# Nanobody swaps against a Sphingobium ABM domain-containing protein

Target, an ABM domain-containing protein from Sphingobium: MSALSGRRIAGDHFVIYVRFTLNPGMREAYLALVKPVLEGIASDPLCKTTIVHTDDENPDDIVLYEIWEGTRERFMREETVKPYRADYARTLPSLLAKPAEAHWLRPTAEWYSAMLPTDGPA

Starting nanobody, numbered sequentially along the chain: QVKLQESGGGLVQPGGSLRLSCASSVPISEFLIMGWYRQAPGKQRELVAGIDWVELKDYADSVKGRFTISRDDAKNTVFLQMNSLTTEDTAVYYCNAVNLDKSKGEEYWGQGTQVTVSS

Structure prediction before any mutation:
């Protein structure tokens, strides 16, 4: 047993990596646009984690890292069509300087610090 | 009214290639997902390939590495490039699209195009 504590991500989880390169100055517009989607998926038990990143070396880029339970086919057929995604899908292309870069990833291993969370209640 | 029209099917020898096209009567930017399904005689319709609005793509295991889905928004068209065809790929191929809908997605189907792989 590793000294690091961790949660195993089983083979029935998948990851979506997406990089958006926005037109100059569109970061705040993007964040406002994605907010309803983030709120919608927050109540979805199949979404395990979604992290929205900015890229310090590419200020017009946004990177999403999403961990989902289930299959790619189910995501494509069912999650993609959720009503809370409709405005996002319609509007986002107008904010992009180039096509999105999207990839399916498969978690194979993860490690966690053994010291998480050691501070106690804030 | 949304209409999807497939083309590019035909007869081809094993090992050959075909490129299917699915032309849409509306901008394909209005769809959350588009894809290709196929149905062989006596079998249920199965997903072959899908592509969403951010070009995330998925493929049936039986076609991975041989088939490529792509989209061209300027032409309102989704393509399926089919390489290294075998007799197991013989089927009617259908285009499918799911529209943007604030309540739920509406689903559209083409009429299908026949692909026959035989020597």
């Amino acid at each position: 047993m590793s000294a690091l504590s961790g949660r195993r991500i089983a083979g029935d989880h998948f990851v979506i990596y997406v990089r958006f390169t926005l037109n100059p100055g569109m970061r705040e517009a993007y964040l406002a646009l994605v907010k309803p989607v983030l709120e919608g998926i927050a109540s979805d038990p199949l979404c395990k984690t979604t992290i929205v990143h900015t890229d310090d070396e590419n200020p017009d880029d946004i990177v999403l890292y999403e961990i989902w339970e289930g299959t790619r086919e189910r995501f494509m057929r069912e999650e993609t069509v959720k009503p809370y995604r409709a405005d996002y899908a319609r509007t986002l292309p107008s904010l992009l300087a180039k096509p999105a870069e999207a990839h399916w990833l498969r978690p194979t291993a993860e490690w966690y610090s053994a010291m998480l969370p050691t501070d106690g209640p804030a | 009214q949304v209409k999807l029209q497939e083309s590019g099917g035909g007869l081809v020898q094993p090992g050959g290639s075909l490129r299917l096209s699915c032309a849409s009567s509306v901008p394909i930017s209005e769809f959350l997902i588009m894809g290709w399904y196929r149905q062989a005689p006596g079998k249920q319709r199965e997903l072959v390939a899908g592509i969403d609005w951010v070009e995330l793509k998925d493929y049936a295991d039986s076609v991975k590495g041989r088939f490529t889905i792509s989209r061209d928004d300027a032409k309102n068209t989704v393509f399926l490039q089919m390489n290294s065809l075998t007799t197991e790929d013989t089927a009617v191929y259908y285009c499918n699209a799911v529209n943007l809908d604030k309540s739920k997605g509406e689903e559209y189907w083409g009429q299908g195009t026949q692909v026959t792989v035989s020597s």

All structures and binding outcomes here were computed, and none came from an assay.

1. Relative to the starting design, swapping Trp53 to Tyr in CDR2 made the nanobody a better predicted binder. Both rings lay against target Tyr88 and Ala89, but tyrosine also met target Thr80 and hydrogen-bonded to Arg85. The site probably suited an aromatic ring with a polar tip. This design became the incumbent.

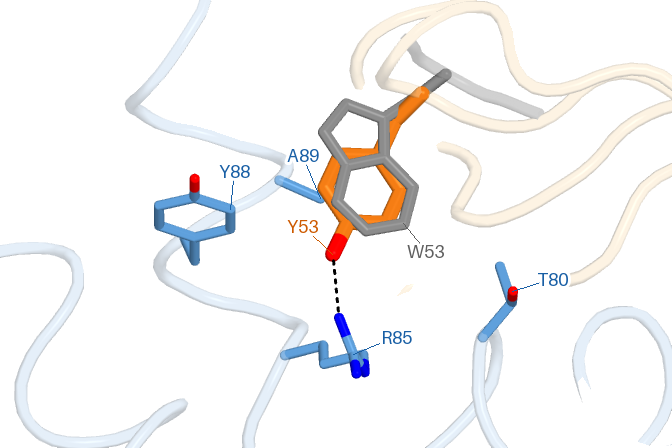
Trp53 to Tyr, with the old side chain in gray, the new one in orange and target Thr80, Arg85, Tyr88 and Ala89 in blue. Only one of the repeated predictions is pictured each time, with dashes for its possible hydrogen bonds; the discussion ignores those that don't recur across predictions.

2. Ser103 to Gly in CDR3 was predicted to come out ahead of the incumbent, and was kept. Neither residue had a lasting contact with the target. Elsewhere, binder Leu47 reached target Arg77, binder Asp58 formed a salt bridge with that arginine, and binder Leu100 met target Pro83. Glycine may have helped indirectly by letting the loop settle differently.

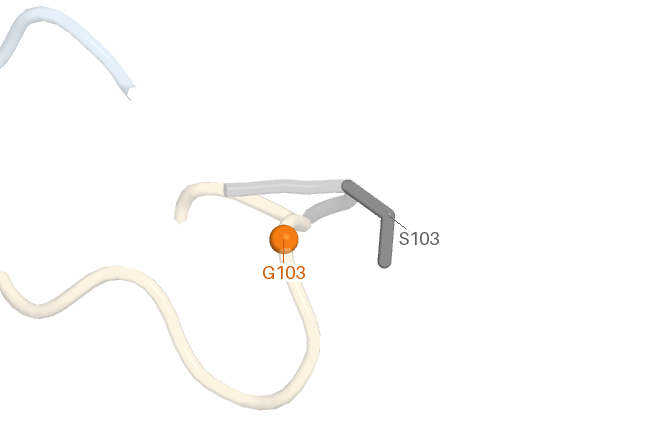
Ser103 to Gly, with no target residue close enough to draw.

3. Modelling Leu32 to Arg in CDR1 suggested poorer binding. Leucine had rested on target Val81 and Arg85. Arginine touched target Val81 and Ala86 and hydrogen-bonded to the backbone of Thr80, Val81 and Lys82, but binder Ile33, Leu47 and Leu56 lost target Met76, Arg77 and His103, respectively. The new bonds apparently did not repay the lost packing, and Leu32 stayed.

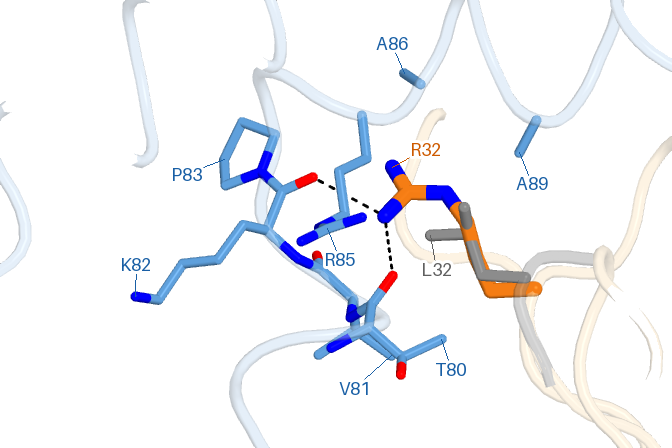
Leu32 to Arg, beside target Thr80, Val81, Lys82, Arg85 and Ala86.

4. When Tyr53 to Asn and Leu100 to Ser went into the binder, predicted affinity fell sharply. Asn53 replaced the ring's contacts with a hydrogen bond to the backbone of target Ala89. In CDR3, Ser100 only grazed target Ala86 and Arg90, where leucine had covered Pro83 and Ala86, and the binder shifted position. Lost nonpolar surface was a likely cause, though neither swap was tried alone. Both were dropped.

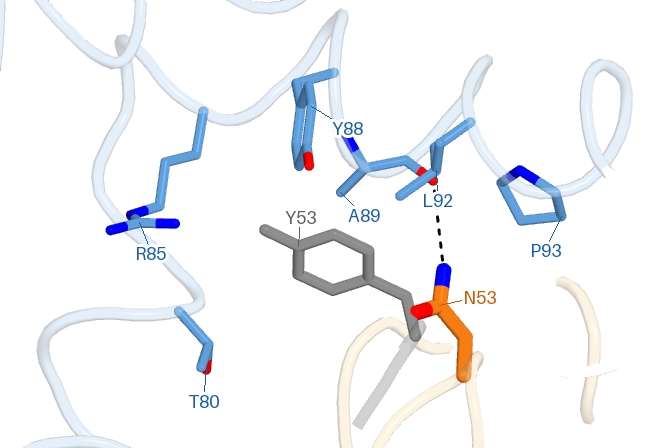
Tyr53 to Asn, with target Thr80, Arg85, Tyr88 and Ala89.

5. Relative to the incumbent, Asp52 to Asn with Gly105 to Gln gave a better predicted binder, and both were carried forward. In CDR2, Asn52 kept aspartate's contact with target Thr80, added a hydrogen bond to it and reached Met76. In CDR3, Gln105 leaned on target Val81, where glycine had made no stable contact. The neutral amide at 52, the longer reach at 105 or both could explain the gain.

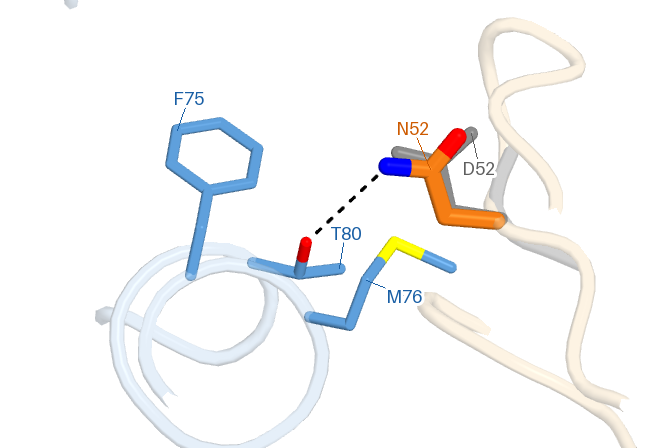
Asp52 to Asn, near target Phe75, Met76 and Thr80.

6. Asp58 to Gly in CDR2 was predicted to finish behind the incumbent, and was rejected. Aspartate had sat against target Met76 and paired with the positive charge of Arg77. Glycine only brushed Met76, and binder Ile33 and Leu47 also let go of target Arg77. Losing the salt bridge was the likeliest cost.

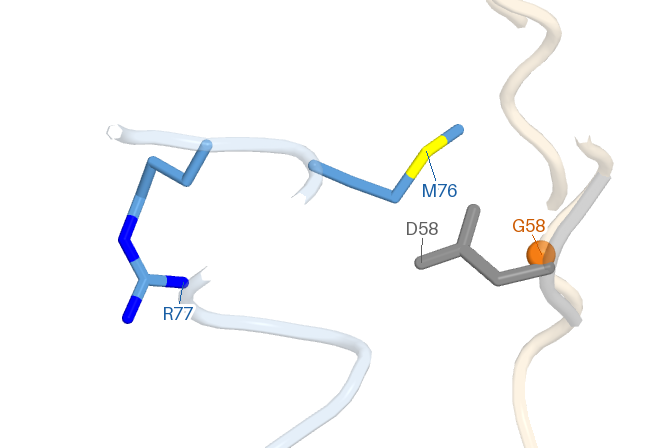
Asp58 to Gly, beside target Met76 and Arg77.

7. Modelling Tyr53 to Arg with Val54 to Leu suggested much poorer binding, so neither was kept. Tyrosine had engaged target Thr80, Arg85, Tyr88 and Ala89, while valine had touched target Phe20. The variant could not be placed reliably on the target, leaving no new contacts to explain the result.

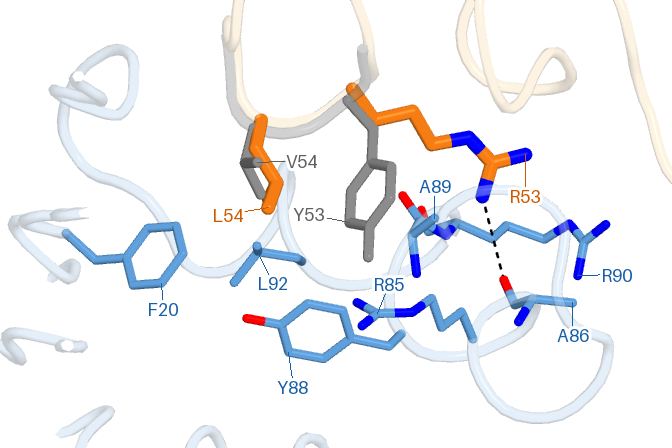
Tyr53 to Arg and Val54 to Leu, with target Phe20, Arg85, Tyr88 and Ala89.

8. When Glu106 to Tyr went into CDR3, predicted affinity held. Neither side chain engaged the target steadily, which may be why trading a charge for a ring mattered so little. Binder Leu32 picked up target Thr80 without clear benefit, and the incumbent stood.

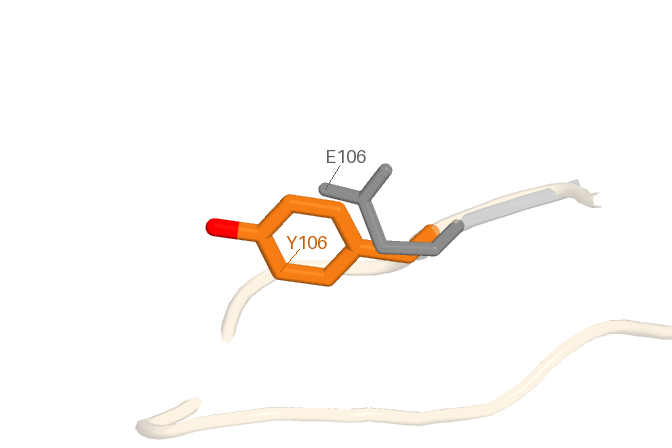
Glu106 to Tyr, with no target residue within drawing range.

9. Relative to the incumbent, Ile33 to Thr with Tyr53 to Ile made a far poorer predicted binder. In CDR1, isoleucine had pressed against target Met76 and Arg77, whereas threonine only skimmed Met76, Thr80 and Val81. Binder Ile53 retained target Tyr88 and Ala89 but lost Thr80 and Arg85, hydrogen bond included. Either smaller side chain may have underfilled its site, and both were discarded.

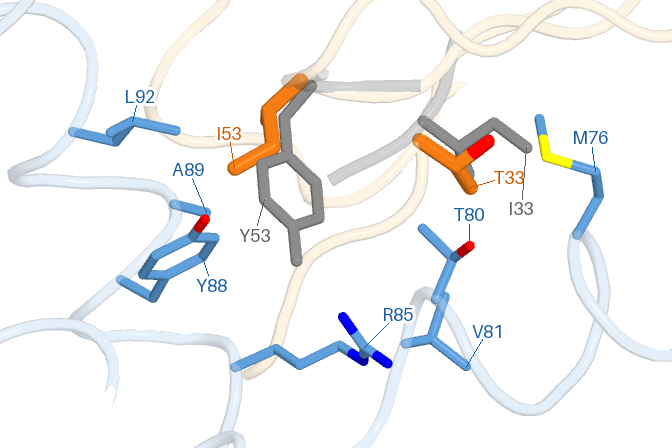
Tyr53 to Ile and Ile33 to Thr, with target Met76, Thr80, Val81, Arg85, Tyr88 and Ala89.

10. The combination of Ile33 to Leu, Glu55 to Asn, Asn99 to Ala and Leu100 to Ala was predicted to come out ahead, and became the incumbent. Leu33 kept target Met76 and Arg77 and added Val81. Asn55 exchanged packing against target Pro99 and Ala100 for a hydrogen bond to the latter's backbone. Binder position 99 had no steady contact before or after, and binder Ala100 kept target Pro83 but gave up Ala86. Elsewhere, binder Glu30 gained a salt bridge to target Arg90, and binder Gln105 a hydrogen bond to the backbone of target Val81. No single swap could be credited.

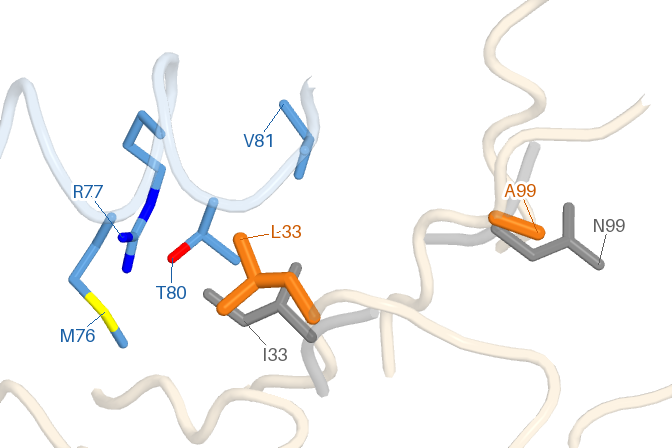
Ile33 to Leu and Asn99 to Ala, with target Met76, Arg77, Thr80 and Val81.

11. Modelling Leu32 to Phe, Asn52 to Trp, Tyr53 to Asn and Ala100 to Tyr together suggested far weaker binding. Each new ring found extra target surface: Phe32 at Ala89, Trp52 at Phe75 and Tyr100 at Ala86. However, the hydrogen bonds to target Thr80 and Arg85 and the salt bridge to Arg90 disappeared, and binder Asn53 scarcely reached target Ala89. Added bulk apparently could not replace those interactions, and the set was dropped.

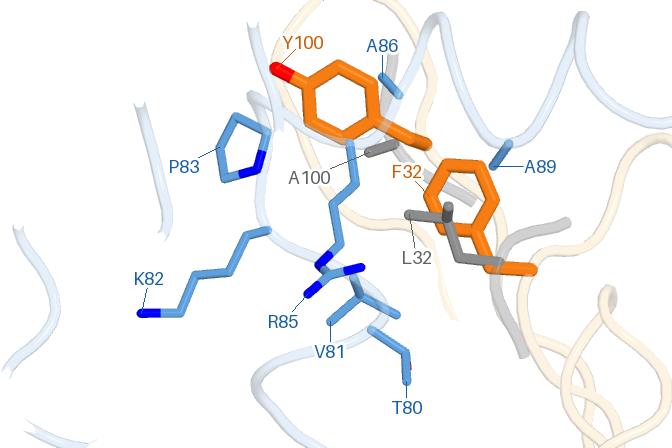
Leu32 to Phe and Ala100 to Tyr, with target Val81, Pro83, Arg85, Ala86 and Ala89.

12. When Glu30 to Met went into CDR1, predicted affinity was about unchanged. Glutamate had formed a salt bridge with target Arg90, which methionine hardly touched. That pairing probably contributed little, as is common for charges exposed to water. Glu30 stayed.

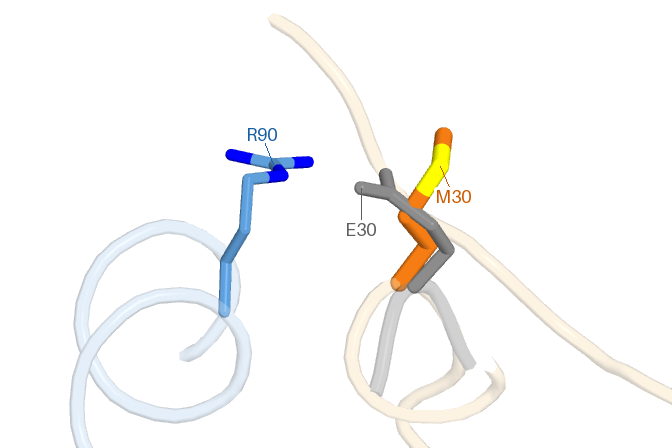
Glu30 to Met, beside target Arg90.

13. Relative to the incumbent, Val98 to Glu in CDR3 gave an equivalent predicted binder, and was not adopted. Both residues contacted target Val81, glutamate perhaps through its nonpolar stem. Changes elsewhere seemed to cancel: binder Ser29 and Leu33 gained target Pro93 and Thr80, while binder Tyr53 and Gln105 lost target Thr80 and packing with Val81, respectively.

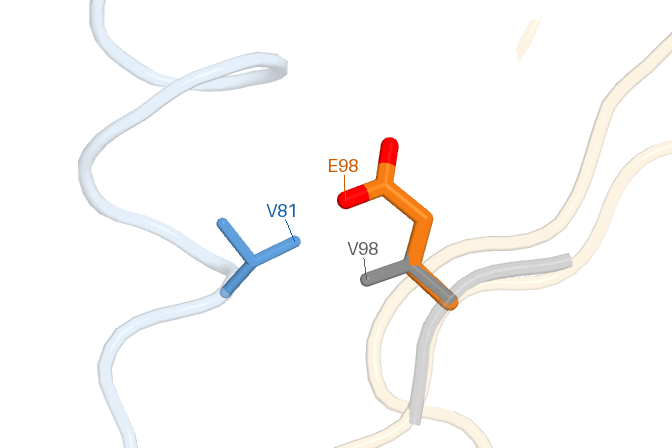
Val98 to Glu, beside target Val81.

14. Asp58 to Glu was predicted to finish level with the incumbent, so aspartate stayed. The longer acid preserved both the contact with target Met76 and the salt bridge to Arg77, although binder Leu33 and Leu47 lost touch with that arginine. Together with trial 6, this suggested that an acidic side chain mattered more than its exact length or the neighbouring contacts with target Arg77.

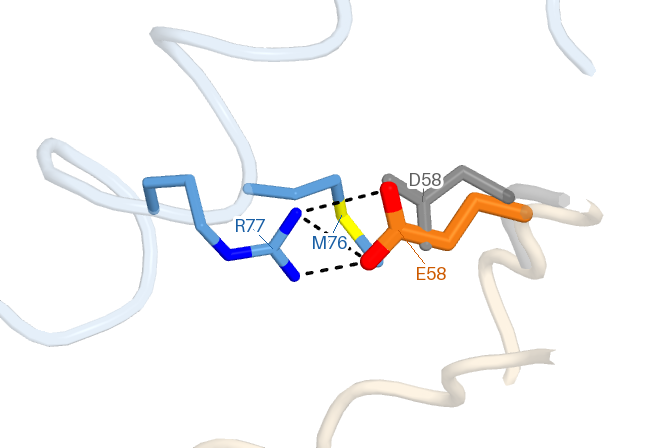
Asp58 to Glu, beside target Met76 and Arg77.

15. Modelling Leu33 to Pro with Lys57 to Arg suggested much poorer binding, and both were rejected. Arg57 kept lysine's backbone hydrogen bond to target Trp104. Pro33 touched target Thr80 and Val81 but gave up Met76 and Arg77, and binder Leu56 and Asp58 also lost target Met76. Proline's constrained backbone may have disturbed this patch, though the trial did not separate the swaps.

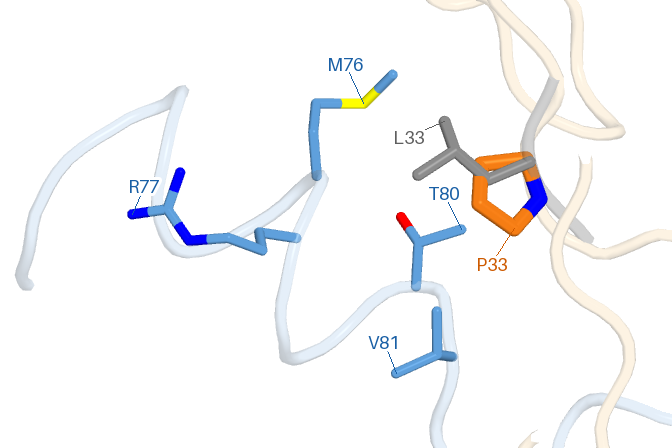
Leu33 to Pro, with target Met76, Arg77, Thr80 and Val81.

The best design came from trial 10 and was predicted to bind far better than the start, with a confidently modelled interface. It carried Ile33 to Leu, Asp52 to Asn, Trp53 to Tyr, Glu55 to Asn, Asn99 to Ala, Leu100 to Ala, Ser103 to Gly and Gly105 to Gln.

Final sequence: QVKLQESGGGLVQPGGSLRLSCASSVPISEFLLMGWYRQAPGKQRELVAGINYVNLKDYADSVKGRFTISRDDAKNTVFLQMNSLTTEDTAVYYCNAVAADKGKQEEYWGQGTQVTVSS

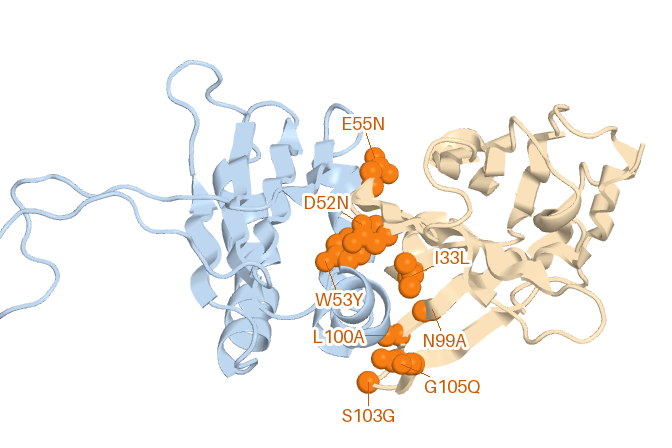
The whole final complex, with the target in pale blue, the binder in pale orange and side chains that differ from the start as orange spheres.

The predictions favored an interface carried largely by CDR2. Facing the target's helices, they preferred tyrosine at binder position 53, against target Tyr88 and Ala89 and hydrogen-bonded to Arg85, and an acid at binder position 58 to pair with target Arg77. On the strands, binder Val54 covered target Val18 and Phe20, binder Leu56 lay among target Ile16, Ala102 and Trp104, and the backbone of binder Lys57 bonded to target Trp104, though none of these binder positions was varied alone.

In CDR1, the predictions favored aliphatic side chains at 32 and 33, around target Val81 and Met76. Glycine at binder position 103 helped without steady contact. Amides at binder positions 52, 55 and 105 supplied hydrogen bonds, but their support came only from combined swaps. The binder changes to avoid were arginine at 32, glycine at 58 and, on evidence from combined swaps only, a nonaromatic residue at 53 or threonine or proline at 33.